Substitutions in a nanobody designed against UPF0147 protein MA03_06815

The target was UPF0147 protein MA03_06815 from Thermofilaceae: MAQEMAPQVRTAIEILKQIADDRGVPRNIRRVATEAIEILMDNKMSTGLRAATVISKLDEVSTDPNMPLFARTKIWQVTSLLEQVKD

The starting nanobody, numbered sequentially rather than by an antibody scheme, was: QVQLVESGGGLVQAGGSLRLSCAASGRDDLVIAMGWFRQAQGKEREFVATIGLFLGSTYYTNSVKGRFTISRDDATNTVYLQMNSLKPEDTAIYYCAAFSVLYGRYDYGPENYAYWGQGTQVTVSS

Folding the sequences together gives this model.
């Protein structure tokens, strides 16, 4: 499929891969990252809806007291990128 | 590592039905989708169907929409392809495949799947 993905979404996916593959990140947070990548790849949703859904999902996990600071920083970067995405 | 084993292929008359199964064993927490591809003799491998493992979203190539249904049993880690109203053009080797976020890029194209089964032959006679 030759569908072009917005640069902000591609960068968000790359940051989420770093979280998902990082053994220093608790498993529940790594799972949120992999699920977010599936959402961003779901062609049945508009790009704006994918972005909004992931932002909401990441916000839910942001209250987890076990989240390491470096993972929280990457989640803020992903949120910032996805807030730039419009339909 | 994930191993994929297909079953359920065979010979069937046009208009008939088959159900393919793909049992996944082993573990890769980064796998987010499983799907089916097929390759007819002398042709390139083509996408048939995929199912997302978290959202359950299903995707089909146009030629199989309405006839094929992909589904998953989470308890047994098995993906199924129910094939109805089969046509001679559906004759192919059918492969199960798994998409890993670490291996794949930004679409579900065949070059982005990390794990592949051995394939099962489906032959539809006229």
């Amino acid at each position: 499929m030759a569908q072009e993905m917005a640069p902000q979404v591609r960068t968000a996916i790359e940051i989420l891969k770093q979280i998902a593959d990082d053994r220093g990140v608790p498993r529940n947070i790594r799972r949120v990252a992999t699920e977010a990548i599936e959402i961003l790849m779901d062609n049945k949703m508009s790009t704006g809806l994918r972005a909004a859904t992931v932002i909401s999902k990441l916000d839910e996990v942001s209250t987890d007291p076990n989240m390491p600071l470096f993972a929280r920083t990457k989640i803020w970067q992903v949120t910032s990128l996805l807030e730039q995405v419009k339909d | 590592q994930v191993q994929l084993v297909e079953s359920g292929g065979g010979l069937v008359q046009a208009g008939g039905s088959l159900r393919l199964s793909c049992a996944a064993s082993g573990r890769d927490d980064l796998v987010i989708a499983m799907g089916w591809f097929r390759q007819a003799q002398g042709k390139e491998r083509e996408f048939v169907a995929t199912i997302g493992l978290f959202l359950g979203s299903t995707y089909y190539t146009n030629s199989v929409k309405g006839r094929f249904t992909i589904s998953r049993d989470d308890a047994t880690n098995t993906v199924y392809l129910q094939m109805n109203s089969l046509k001679p053009e559906d004759t192919a080797i059918y492969y199960c495949a798994a998409f890993s976020v670490l291996y794949g890029r930004y679409d579900y194209g065949p070059e982005n799947y990390a794990y592949w089964g051995q394939g099962t032959q489906v032959t539809v006679s006229s």

All structures and binding effects described here were predicted by computation, and none was measured.

Step 1. The model indicated that T58L+Y59F+R105A greatly weakened the interface. In the binder's CDR2, the T58 backbone had hydrogen-bonded to target K44 and Y59 to target D42, while R105 in CDR3 had no steady partner. The variant could not be placed reliably, so the loss could not be traced to one substitution. The starting design remained the parent.

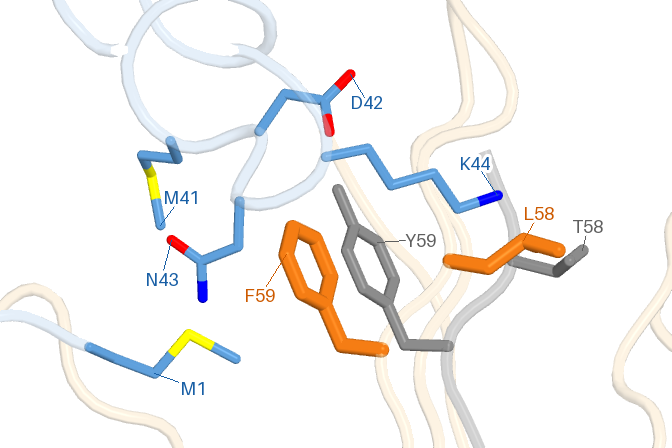
Y59F and T58L near target D42, N43 and K44, with old side chains in gray, new ones in orange and target residues in blue. Dashes in these pictures mark polar contacts in a single prediction; the text counts only contacts that most of the models share.

Step 2. According to the prediction, V101M+R105I made the binder far worse at holding the target. Binder V101 had rested against target I37, its backbone hydrogen-bonded to target K17. The longer methionine may have fitted poorly, but no dependable pose emerged to show this.

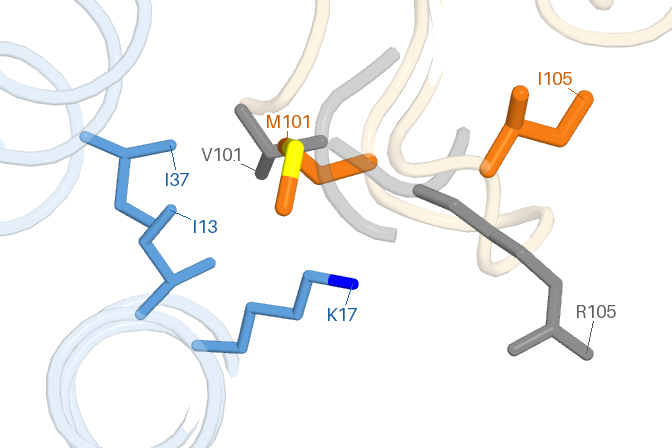
V101M and R105I laid onto the parent's pose, beside target I13, K17 and I37.

Step 3. For D29E+L53F+Y108W, the prediction was much stronger binding. In CDR1, D29 had formed a salt bridge with target R27; glutamate, one methylene longer, reached target R30 as well. Binder F53 only grazed target E38 and W108 lay against target M41, as their predecessors had. The added charge pairing plausibly helped, though it was not tested alone. This variant became the parent.

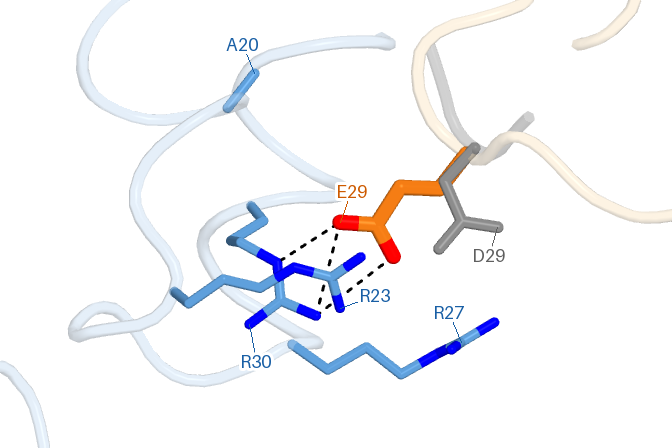
D29E with target A20, R23, R27 and R30.

Step 4. L55P was expected to lower affinity sharply. Binder L55 had nestled against target E38, I39 and D42, with a backbone hydrogen bond to that glutamate. Proline lacks both an amide hydrogen and leucine's reach, which may explain why no convincing complex was found.

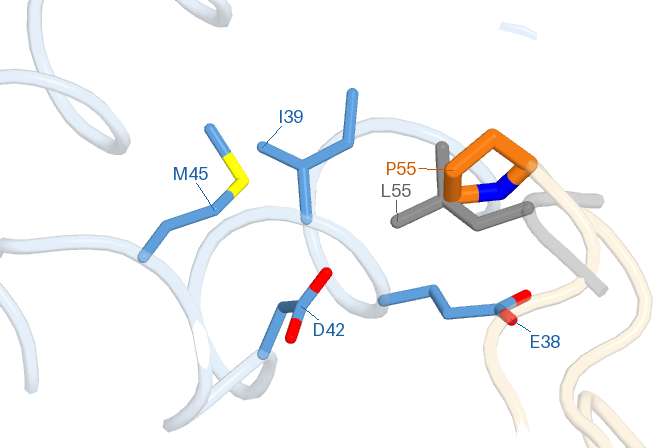
L55P with target E38, I39, D42 and M45.

Step 5. Swapped into the parent, F53G+G104L severely impaired predicted binding. Binder G53 gained a backbone hydrogen bond to target E38, and L104 met target M41. However, binder F99 lost its contact with that methionine, Y103 its backbone bond to target K17, and Y106 its packing against target E14. The leucine may have unsettled CDR3, although the phenylalanine ring was removed at the same time.

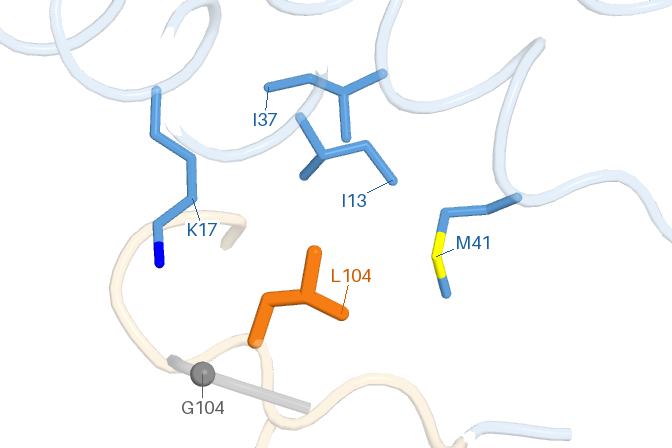
G104L with target I13, K17, I37 and M41.

Step 6. In the F53Y+D107G variant, the modelled interaction was weakened. Binder positions 53 and 107 still only brushed target E38 and M41, respectively, so their own contacts did not explain the decline. Elsewhere, binder L30 lost contact with target D21, and Y103 lost its backbone bond to target K17.

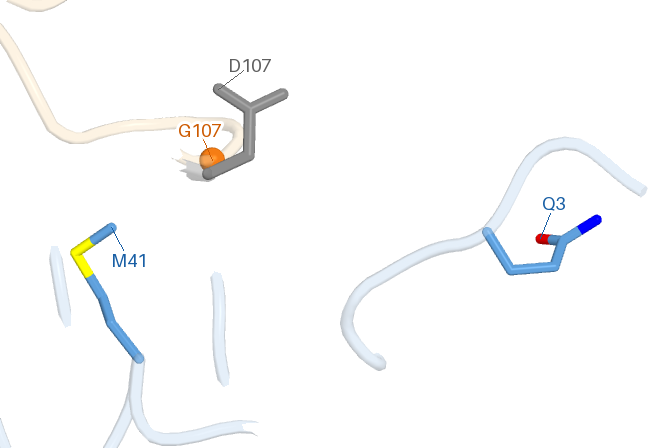
D107G with target Q3 and M41.

Step 7. The model indicated that I32R+D107Q weakened the interface drastically. Binder I32 had leaned on target E38, while D107 had hardly reached target M41. Arginine might seem a natural partner for glutamate, but the variant had no reliable pose. The site may have suited a compact nonpolar side chain better.

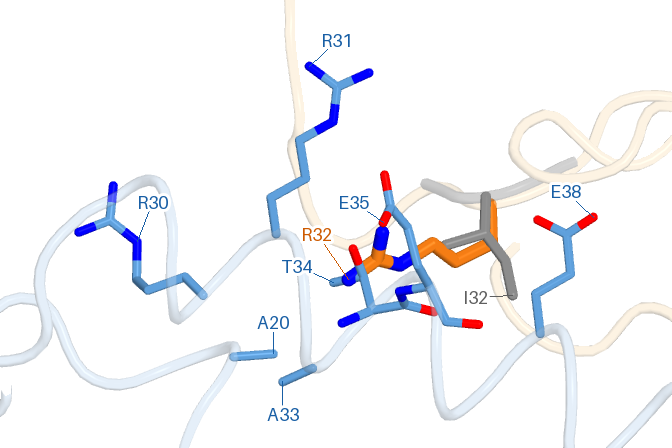
I32R laid onto the parent's pose, near target R30, T34 and E38.

Step 8. According to the prediction, L55I+G104L made the binder worse at holding the target. Binder I55, branched closer to the backbone than leucine, kept the contacts with target E38 and I39 but lost target D42. Binder L104 met target I13 and M41, and the bond from Y103 to target K17 again disappeared. New contacts, including binder F54 against target K57, apparently did not compensate.

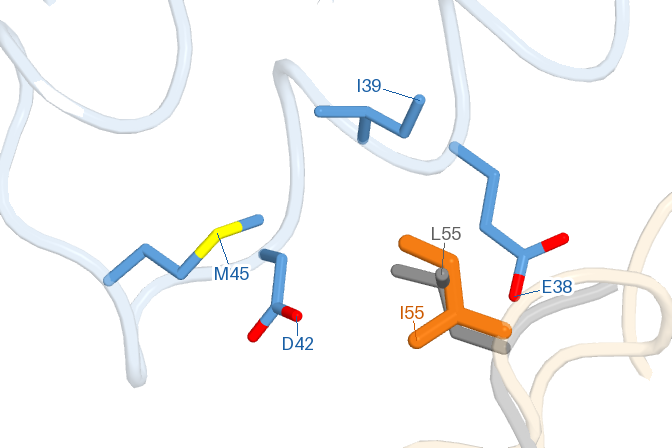
L55I with target E38, I39, D42 and M45.

Step 9. For G52R+W108P, the prediction was much weaker binding. Binder G52 had sat just within reach of target E38, and W108 against target M41. No trustworthy pose remained. Crowding by arginine and the exchange of an aromatic ring for a rigid proline were both possible causes.

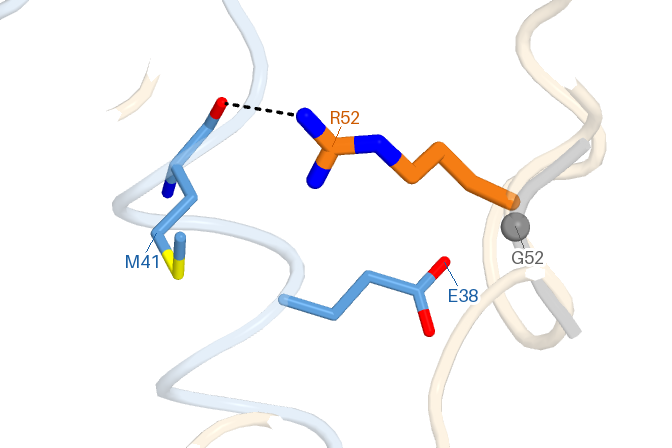
G52R with target E38 and M41.

Step 10. G52N alone was expected to lower affinity greatly. The asparagine pressed against target E38 and the binder shifted, separating its L30 from target D21 and breaking the bond from Y103 to target K17. This suggested that position 52 had little room for a side chain.

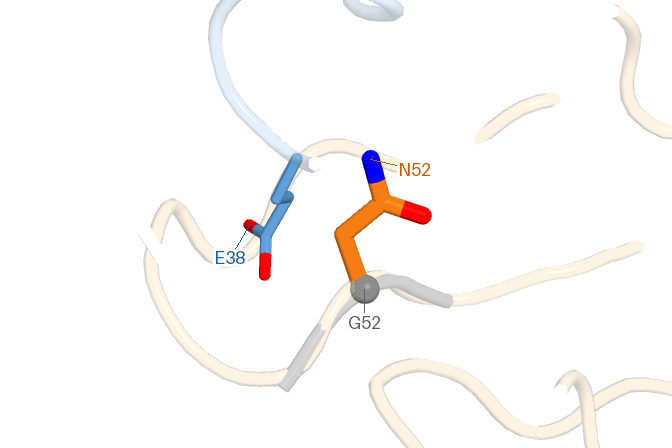
G52N beside target E38.

Step 11. Swapped into the parent, Y59T boosted predicted binding. The tyrosine had hydrogen-bonded to target D42 and lain against target K44, whereas threonine made no lasting contact. Binder I32 now reached target T34, and the F53 backbone bonded to target E38. The G104 backbone replaced that of Y103 as a partner for target K17, although L30 left target D21. The smaller residue may have let the loops settle more favorably. This variant became the parent.

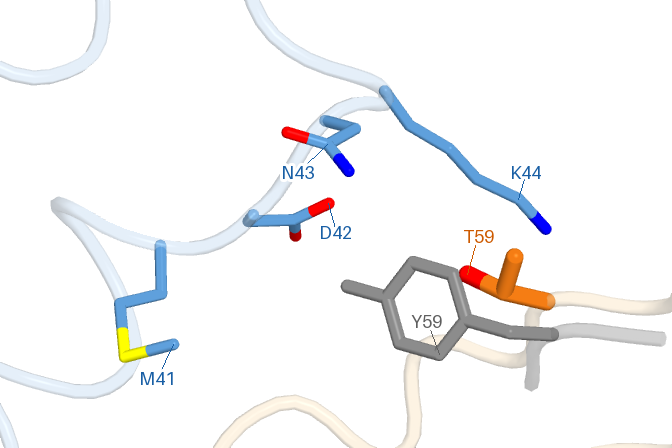
Y59T with target M41, D42, N43 and K44.

Step 12. In the G52I+F53Y+G104D variant, the computed interaction was greatly weakened. Binder I52 pushed against target E38, and the backbone bonds from position 53 to that glutamate and from position 104 to target K17 were lost. D104 formed no salt bridge with the lysine. Crowding at position 52 would agree with step 10, though all three substitutions could have contributed.

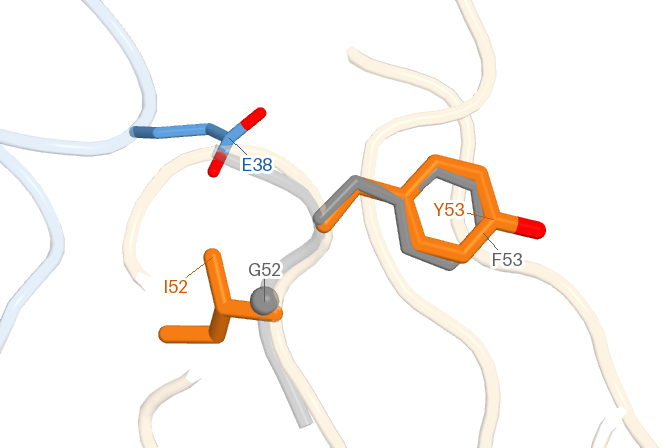
G52I and F53Y beside target E38.

Step 13. The model indicated that E29D+L30H+F53L left the interface about as strong as before. Binder D29 paired with target R27 instead of R30, H30 added a hydrogen bond to the backbone of target A20, and L53 kept the backbone bond to target E38. These looked like roughly equivalent arrangements, and the parent was retained.

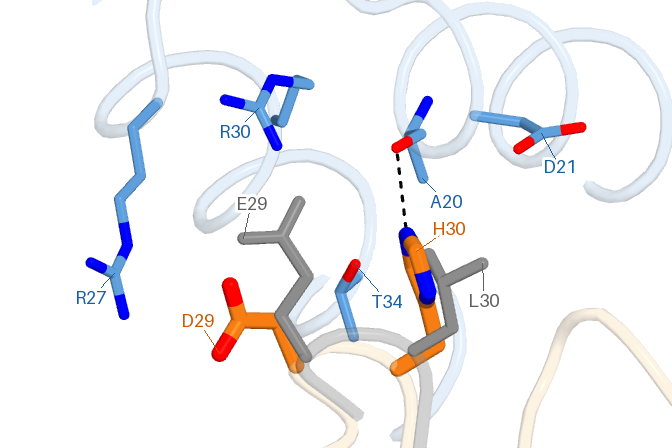
L30H and E29D with target A20, D21, R27 and R30.

Step 14. According to the prediction, R105S made the binder neither appreciably better nor worse at holding the target. Serine, like arginine, only skimmed target K17 and M41, suggesting that the long, charged side chain had contributed little. The parent was unchanged.

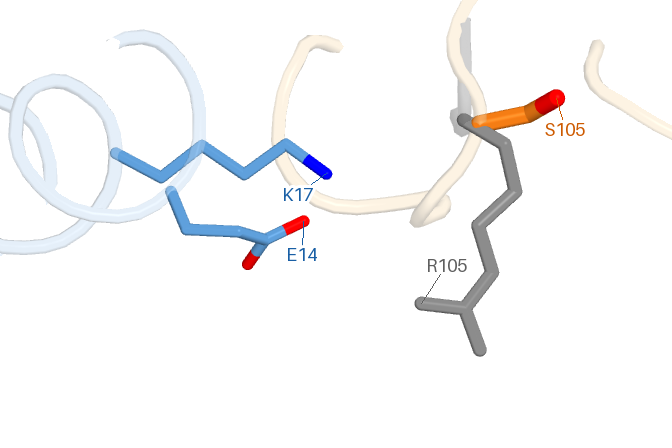
R105S with target E14 and K17.

Step 15. For S57T+D107A+W108D, the prediction was far weaker binding. Binder S57 had hydrogen-bonded to target D42, and W108 had both covered target M41 and bonded to its backbone, while D107 was peripheral. A small, charged aspartate probably suited the methionine poorly, but the variant could not be positioned with confidence and the cause stayed open.

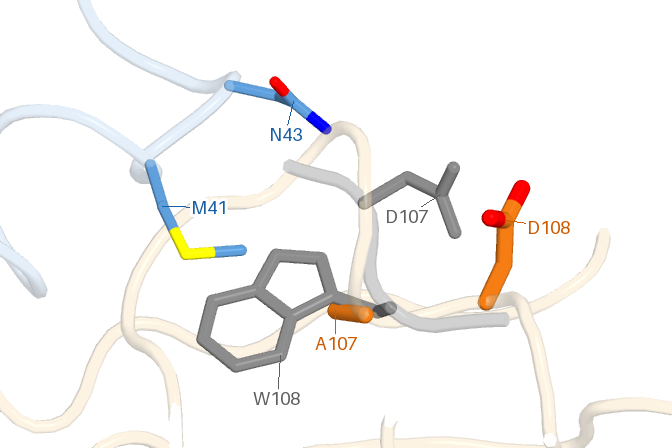
W108D and D107A laid onto the parent's pose, near target M41 and N43.

Step 16. R27M+I32Y+F54Y was expected to lower affinity steeply. Binder M27 removed a positive charge close to target R27, and Y54 added a hydrogen bond to target K57, both seemingly useful changes. However, binder Y32 exchanged target T34 for M41, and W108 lost its bond to that methionine's backbone. The bulkier residue at position 32 may have outweighed the gains.

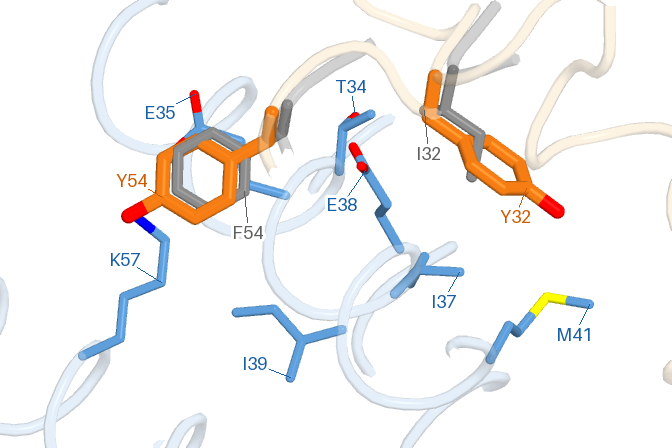
F54Y and I32Y with target T34, E35, E38, I39, M41 and K57.

Step 17. Swapped into the parent, R105S+D107Y improved predicted binding. Binder Y107 settled against target M41, which aspartate had scarcely touched, and S105 met target I13. Binder L30 regained target D21 and T58 added a hydrogen bond to target K44, while G104 and Y106 gave up contacts. Because R105S alone had been neutral, the gain pointed to D107Y, at least alongside serine. An aromatic ring presumably suited the nonpolar methionine better than a carboxylate did. This variant became the parent.

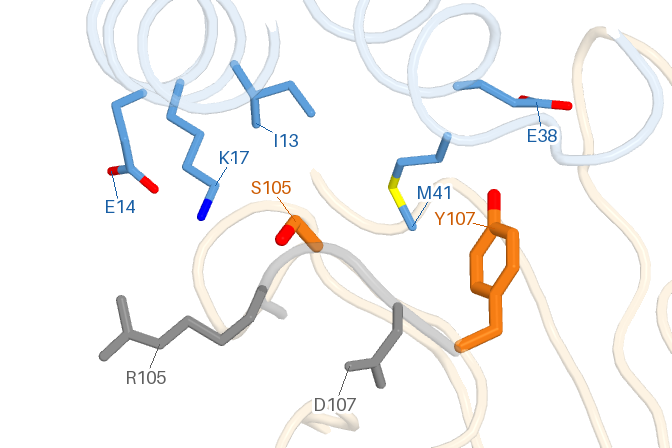
R105S and D107Y with target I13, K17 and M41.

Step 18. In the I32S+G56N+S57K variant, the modelled interaction was severely weakened. The small binder S32 lost most of isoleucine's contact with target T34 and E38, N56 stayed marginal, and V101 lost its backbone bond to target K17. Binder K57 formed a salt bridge with target D42 and a hydrogen bond to target N43, apparently too little to offset the losses.

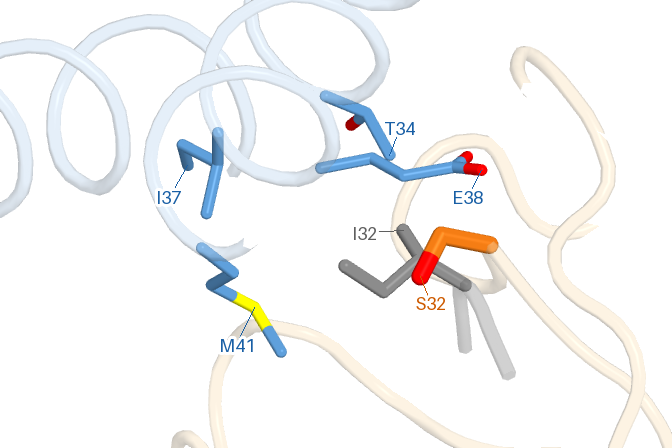
I32S with target T34, I37, E38 and M41.

The best design was the parent from step 17, which carried D29E+L53F+Y59T+R105S+D107Y+Y108W. It had a confidently modelled interface and was predicted to bind far better than the starting nanobody.

Its sequence was: QVQLVESGGGLVQAGGSLRLSCAASGRDELVIAMGWFRQAQGKEREFVATIGFFLGSTTYTNSVKGRFTISRDDATNTVYLQMNSLKPEDTAIYYCAAFSVLYGSYYWGPENYAYWGQGTQVTVSS

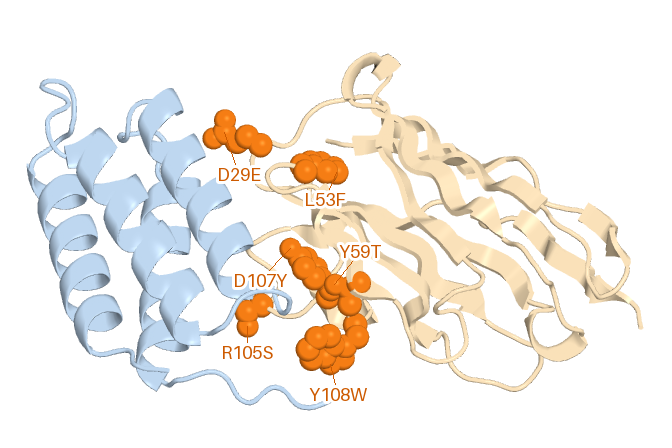
The final complex, with the target in pale blue, the binder in pale orange and side chains that differ from the start as orange spheres.

Against this target, the predictions favored a CDR2 fitted closely around target E38. Binder residues 53 to 55 bonded to it through their backbone, the hydrophobic F54 and L55 lay against target I39, and S57 and T58 offered hydrogen bonds to target D42 and K44. Threonine was preferred to tyrosine at binder position 59, despite making less contact. In CDR1, the favored arrangement was an acidic residue at 29 facing target R27 or R30, with isoleucine at 32 against target T34 and E38. In CDR3, it was aromatic F99 and Y107 at target M41, V101 at target I37 and K17, and L102 at target D21, with W108 reaching target Q3.

The predictions argued most directly against replacing binder G52 or putting proline at 55. Variants that replaced I32 or G104, or removed the aromatic ring at 108, also fared poorly, although each carried other substitutions. Overall, the models favored preserving the close fit of the loops over adding a salt bridge or hydrogen bond at its expense.